Target, a death-on-curing family toxin from an Oerskovia type II toxin-antitoxin system (possibly one domain of it): MTRYVTLTEAMAVVDRNSWHVRDLGLLDSVCQRPRARMYDVELYEGLDLKAATIMDSANRLHPLHDGNKRLSLILVHVFYALNGRRLVGDQIEMADFVIEVADTHLPLEKMSEWLDAHTRERRG

Starting design, a 63-residue minibinder: SEEEEIEELIKKVEELIKENPERAGAIRFELMVARSYFVAGKTYPELYDAAIELLREVIEKYQ

Backbone model:
């Protein structure tokens, strides 16, 4: 059963990093999109596609005044950890990916492929 | 407590940053992730385990 980052956890992350919310409703939307359903069917199936929606939404909707790229990356890390995985890669590789997502209309499927290649099972 | 353990591990990682200026950026990135697990762990206690795991791996890698 998939575990999701809620607005509560997102706000805790924002507060810890001294970021400032621009639009709380948009931050909630970032958190809710991965669980979206249509006619009782998940719109985004699988952990990697769900994580891609978080990253896409945080960078498109700009819920914070500043730090949306870092927020998107951190929320994806938390999301994977909740689901028994870990997003892996060095900081430069991660930053380059997030910049590409934010600066282009990288399709969710392409983001999902990158995420799949950079995720591992947690040792636990 | 797990909270006390995480705080002690964070202090050790902060010292590693000072000892490794050439790798400080990479270590700070990992610390940001671990701290995010820690704050979200108030809701999802299994994230405390994830924070401890990550912090210990960082210490092992960079010590």
């Amino acid at each position: 059963m998939t575990r999701y980052v809620t607005l509560t956890e997102a706000m805790a992350v924002v507060d810890r990093n001294s970021w400032h919310v621009r639009d709380l409703g948009l931050l909630d939307s970032v958190c809710q999109r991965p669980r979206a359903r249509m006619y009782d069917v998940e719109l985004y199936e699988g952990l990697d596609l769900k994580a891609a929606t978080i990253m896409d939404s945080a960078n498109r909707l700009h819920p914070l005044h500043d730090g949306n790229k870092r927020l998107s990356l951190i929320l994806v890390h938390v999301f994977y950890a909740l689901n028994g995985r870990r997003l892996v890669g060095d900081q430069i590789e991660m930053a380059d990916f997030v910049i590409e997502v934010a600066d282009t209309h990288l399709p969710l499927e392409k983001m999902s492929e990158w995420l799949d290649a950079h995720t591992r099972e947690r040792r636990g | 407590s797990e909270e006390e353990e995480i705080e002690e591990l964070i202090k050790k990682v902060e010292e590693l940053i000072k000892e490794n200026p050439e790798r400080a950026g990479a270590i700070r990135f990992e610390l940001m992730v671990a701290r995010s697990y820690f704050v979200a762990g108030k809701t999802y206690p299994e994230l405390y385990d994830a924070a401890i795991e990550l912090l210990r791996e960082v210490i092992e890698k960079y010590q």

The site is mostly helical. Target V13, L73, I74, V78, A81 and L82 form a nonpolar surface, bordered by E9, N17, Q91 and several arginines. The binder lays its second helix along this surface, with support from the following loop and third helix. All structures and outcomes here are computed, so a prediction rather than an assay decides each comparison. Each round edits the incumbent, the best design so far, and edited positions always belong to the binder.

## Round 1

The edits are F to A at position 29, V to I at 39, E to P at 46 and E to D at 57. F29 packs on target L73 and Q91, and V39 on A12, V13 and R16. E46 and E57 form salt bridges with target R3 and R86, respectively.

The predicted outcome for engagement of the target is essentially no change, and the starting design stays. A29 still touches Q91, I39 keeps A12 and R16, and D57 preserves its salt bridge, while P46 loses the one to R3. Binder A50 gains packing on target R122, but T43 and Y44 lose some contacts. Neither the ring at 29 nor the R3 bridge seems indispensable.

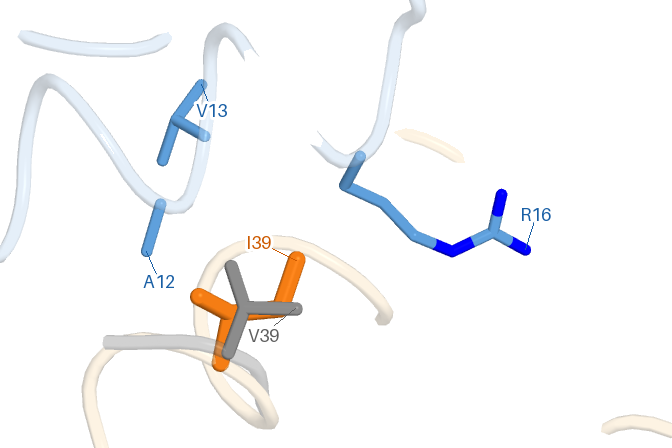
V to I at position 39, with the old side chain in gray, the new one in orange and target A12, V13 and R16 in blue. These views use one predicted model apiece and draw its polar contacts as dashes; a bond that most other predictions lack is treated as absent in the text.

## Round 2

This round changes S to T at position 36, E to Q at 46, L to R at 54 and E to Q at 57. S36 lightly touches target V13, N17, I74 and V78, L54 grazes R86, and both glutamates form salt bridges.

Judged against the incumbent, the variant's predicted hold is far looser, and no reliable binding arrangement emerges. Removing two negative charges and adding a positive one probably suits this arginine-rich border poorly, although crowding at 36 could also contribute.

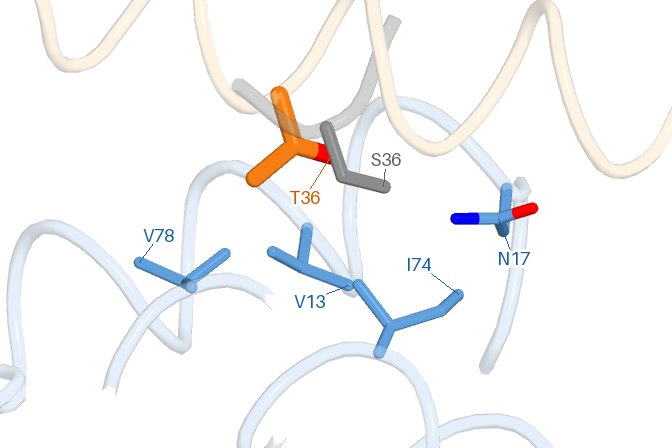
S to T at position 36, with target V13, N17, I74 and V78.

## Round 3

The edits are G to L at position 25, R to K at 35, A to S at 40 and E to V at 57. G25 grazes target Q91, R35 lies against the like-charged R16, A40 packs on E9, and E57 pairs with R86.

The modelled complex appears much less stable than the incumbent's, and the binder's placement is uncertain. Valine cannot form the R86 salt bridge, and serine makes position 40 more polar, but the loss cannot be assigned to one edit.

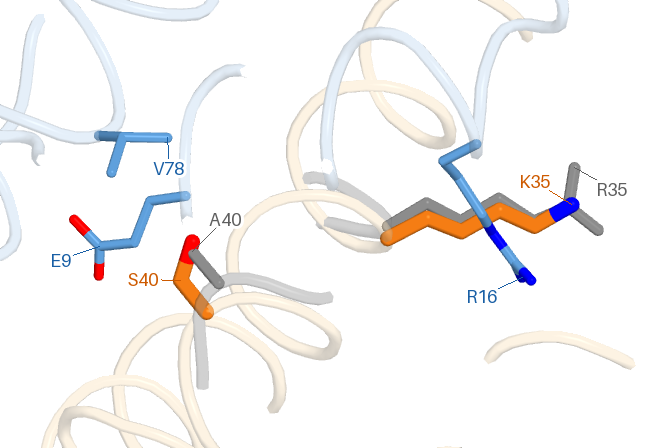
R to K at position 35 and A to S at 40, with target E9, R16 and V78.

## Round 4

Here S becomes I at position 36 and Y becomes D at 37. S36 sits close to target V13, N17, I74 and V78, while Y37 packs on H77, V78 and A81.

Predicted affinity falls sharply, with no dependable model of the complex. Aspartate would put a charge where an aromatic ring covers largely nonpolar surface, and isoleucine may be too bulky for 36. Either could account for the result.

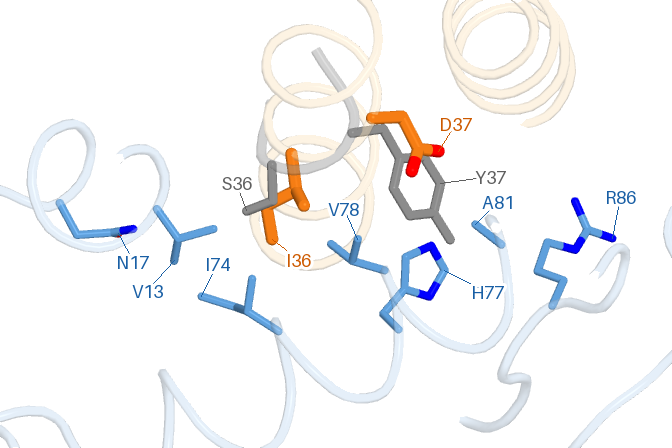
Y to D at position 37 and S to I at 36, with target V13, N17, I74, H77, V78 and A81.

## Round 5

The edits are V to A at position 39 and A to V at 50. V39 packs on target A12, V13 and R16, whereas A50 only brushes A81 and R122.

The computed outcome for engagement is an improvement, and the variant becomes the incumbent with both edits. A39 keeps A12 and R16, and V50 packs on A81 and R122. Binder S36 now packs on target V13 and hydrogen-bonds to N17, though Y44 loses a hydrogen bond to the backbone of target Y4. The smaller residue may let the second helix settle while the larger fills a gap beside the third, but their contributions are not separated.

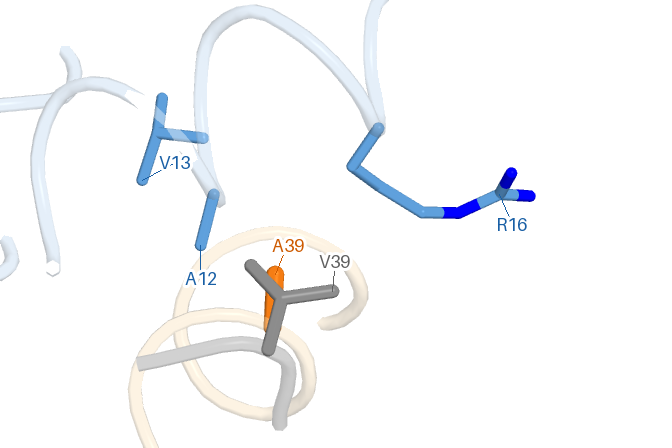
V to A at position 39, with target A12, V13 and R16.

## Round 6

This round changes R to F at position 35, V to L at 50, E to L at 53 and E to M at 57. R35 lies on target R16, and V50 on A81 and R122. In the incumbent, E53 bridges to target R86 and R122, and E57 to R86 and R120.

The predicted hold is much looser than the incumbent's, and the binder finds no convincing position. The likeliest reason is that nonpolar side chains replace both acids facing the arginine cluster.

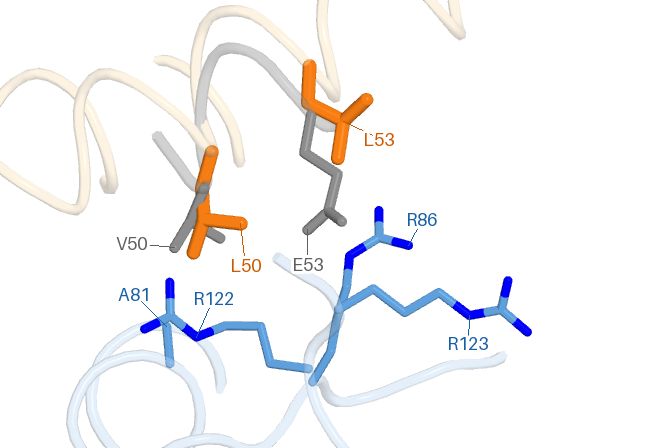
V to L at position 50 and E to L at 53, with target A81, R86, R122 and R123.

## Round 7

The edits are A to F at position 39, Y to N at 44, and E to W at both 46 and 57. A39 packs on target A12 and R16, and Y44 on R3, E9 and L82. Both glutamates pair with target arginines.

Carrying these edits, the computed complex appears far less stable, and its geometry is unresolved. Three large rings replace a methyl group and two acids, so crowding and lost charge pairing are both plausible causes.

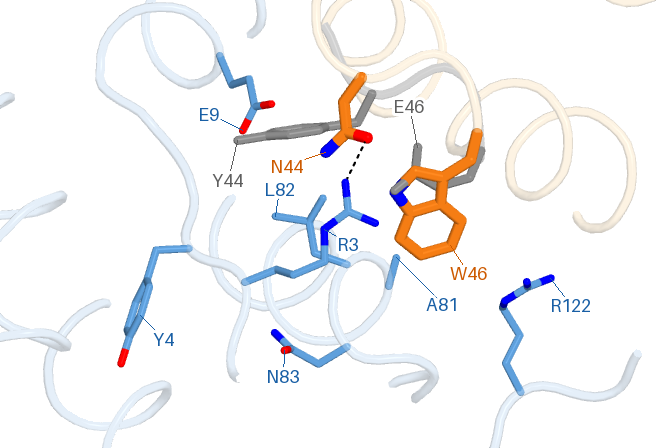
Y to N at position 44 and E to W at 46, with target R3, E9, A81 and L82.

## Round 8

Here A becomes N at position 26 and R becomes E at 35. A26 makes slight contact with target Q91, and R35 rests against the like-charged R16.

Predicted affinity stays about level, so neither edit is kept. N26 packs on Q91 with a backbone hydrogen bond, E35 forms a salt bridge with R16, and binder F38 also packs on R16. These favorable-looking contacts bring no clear gain, perhaps because water competes for polar groups at the interface's edge.

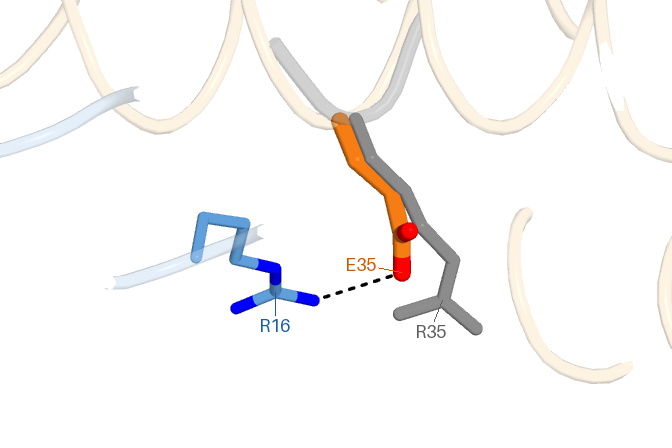
R to E at position 35, with target R16.

## Round 9

The edits are M to E at position 32, V to N at 33, R to Q at 35 and S to L at 36. M32 packs on target W19, R70 and I74, V33 on I74 and H77, and R35 on R16. S36 touches V13 and hydrogen-bonds to N17.

The predicted outcome for engagement is a large loss, leaving no trustworthy pose. Polar groups replace the nonpolar cover over I74, and leucine cannot make the serine's hydrogen bond, which together probably disrupt the center of the interface.

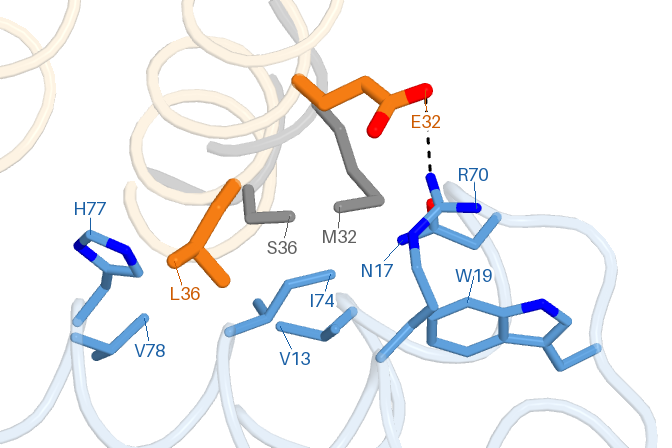
S to L at position 36 and M to E at 32, with target V13, N17, W19, R70 and I74.

## Round 10

This round changes A to H at position 40, Y to R at 44, D to G at 49 and V to S at 50. A40 packs on target E9, Y44 on R3, E9 and L82, and V50 on A81 and R122. D49 grazes R122.

Against the incumbent, the modelled hold is far looser. H40 hydrogen-bonds to the backbone of E9, R44 bridges to E9 and bonds to the backbone of Y4, and S50 bonds to R122, while G49 makes no lasting contact. However, binder V33 loses target I74, and S36 loses V13 and N17. The new polar contacts seem to come at the expense of the central fit, and glycine may also weaken the third helix.

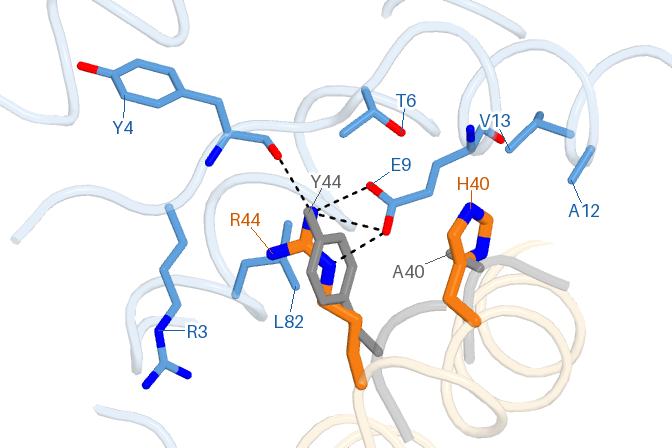
Y to R at position 44 and A to H at 40, with target R3, Y4, E9 and L82.

## Round 11

The edits are F to I at position 29, E to D at 46, D to N at 49 and E to K at 57. F29 packs on target L73, Q91 and M94, and D49 brushes R122. E46 pairs with R3, and E57 with R86 and R120.

The predicted complex appears much less stable than the incumbent's, with no well-defined arrangement. Lysine at 57 would face two arginines, making repulsion a likely contributor.

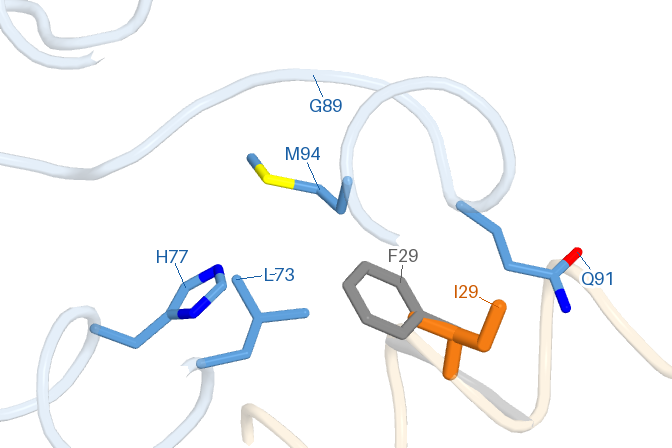
F to I at position 29, with the variant laid onto the earlier design's pose beside target L73, Q91 and M94.

## Round 12

Leucine enters twice, as R to L at position 35 and T to L at 43. R35 packs on target R16, and T43 both packs on and hydrogen-bonds to E9.

Computed affinity falls steeply. L35 still packs on R16 and L43 touches target T8 and E9, but the hydrogen bond is gone, as is binder S36's packing on V13. Since the other edit removes a like-charge pairing, the lost hydroxyl at 43 is the more likely cause, though it is not isolated.

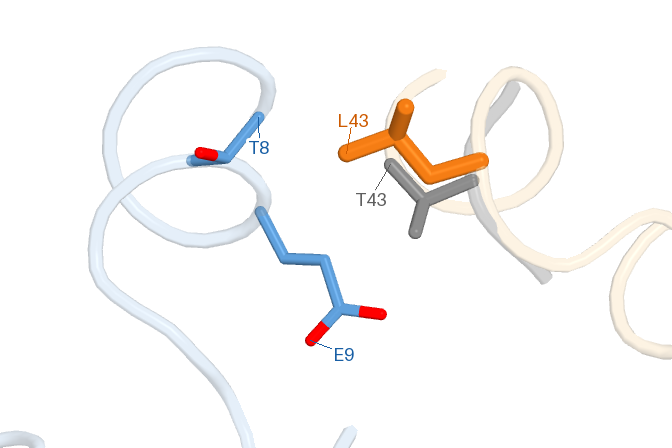
T to L at position 43, with target T8 and E9.

## Round 13

The edits are R to F at position 35, S to M at 36, A to M at 39 and L to M at 47. R35 touches target R16, S36 meets V13 and N17, A39 packs on A12 and R16, and L47 on A81 and L82.

The expected outcome for engagement is a large loss, and the binder cannot be placed with confidence. Long methionines at 36 and 39 probably keep the second helix from lying close to the target.

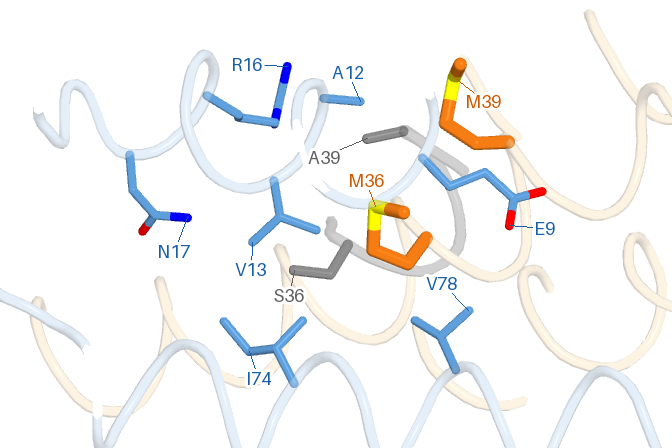
S to M at position 36 and A to M at 39, with target A12, V13, R16 and N17.

## Round 14

Here F becomes T at position 29 and E becomes L at 46. F29 packs on target L73, Q91 and M94, and E46 bridges to R3.

The variant's predicted hold is far looser than the incumbent's. T29 has no persistent target contact, and L46 only grazes A81. Round 1 tolerates losing both the ring and the bridge, albeit alongside other edits, so the missing contacts do not fully explain this result.

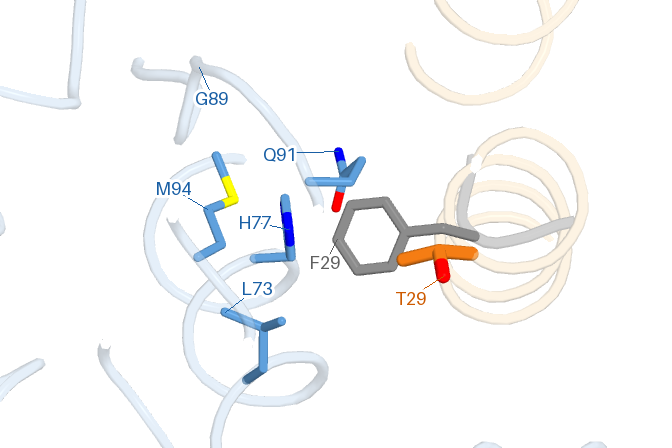
F to T at position 29, with target L73, Q91 and M94.

## Round 15

The edits are E to P at position 3, R to E at 35, A to V at 40 and Y to A at 44. E3 lies away from the interface, R35 faces target R16, A40 packs on E9, and Y44 on R3, E9 and L82.

The modelled complex appears more stable, and all four edits pass into the new incumbent. V40 reaches target V78 as well as E9, E35 bridges to R16, A44 barely meets the tyrosine's former partners, and P3 stays clear of the target. Binder F29 gains target I74 and F38 gains R16, while E46 loses its R3 bridge and V50 loses A81. Added nonpolar packing at 40, perhaps given room by the smaller 44, is a plausible reason, but no edit can be credited alone.

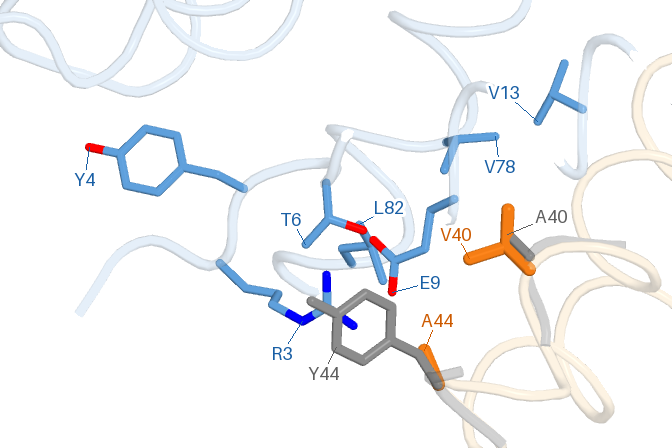
Y to A at position 44 and A to V at 40, with target R3, E9, V78 and L82.

## Round 16

This round changes E to R at position 8, V to I at 33, E to R at 35 and T to S at 43. E8 has no regular target contact, V33 packs on target I74 and H77, E35 pairs with R16, and T43 hydrogen-bonds to E9.

Predicted affinity stays roughly level, and the incumbent is retained. I33 and S43 preserve their predecessors' contacts, and R8 remains off the interface. R35 again faces a like charge, and binder F38 loses R16. As in round 8, the charge at 35 seems to matter little.

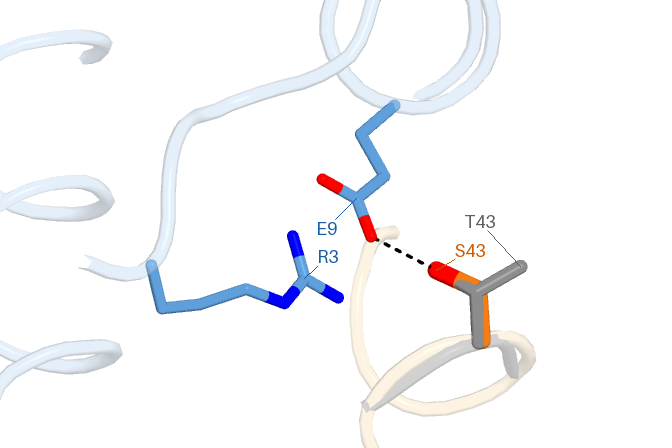
T to S at position 43, with target R3 and E9.

## The design and its target

The best design overall comes from round 15 and is predicted to bind better than the start, with a confidently modelled interface. It carries A39 and V50 from round 5, plus P3, E35, V40 and A44.

Final sequence: SEPEEIEELIKKVEELIKENPERAGAIRFELMVAESYFAVGKTAPELYDVAIELLREVIEKYQ

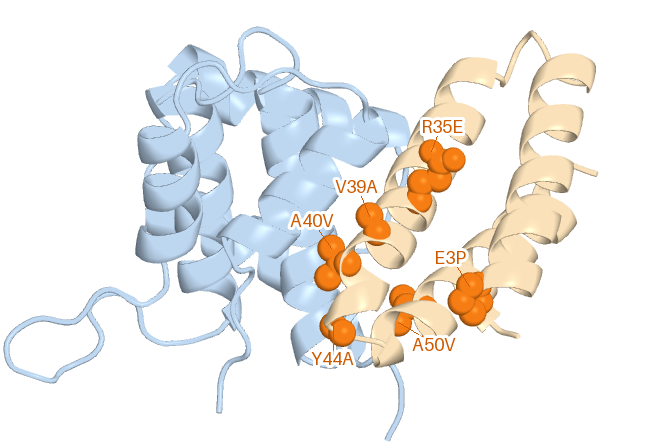
The final complex, with the target in pale blue, the binder in pale orange and side chains that differ from the start as orange spheres.

Because edits always come in groups, preferences at single positions are inferences. The predictions favor a helix that covers target L73, I74, H77 and V78 with nonpolar or aromatic side chains at binder 29, 32, 33 and 37, while L47 covers A81 and L82. They favor small residues at 36 and 39, with serine at 36 bonding to target N17, and modest nonpolar ones such as valine at 40 and 50. A hydroxyl at binder 43 suits target E9, and acids at 53 and 57 suit R122 and R86. Position 35 accepts either charge, and 44 needs no ring.

The predictions disfavor enlarging 36, placing long or aromatic side chains at 39, making the central nonpolar positions polar, and removing the acid at 57. Extra hydrogen bonds and salt bridges around the edge do not appear to compensate for a poorer fit at the center.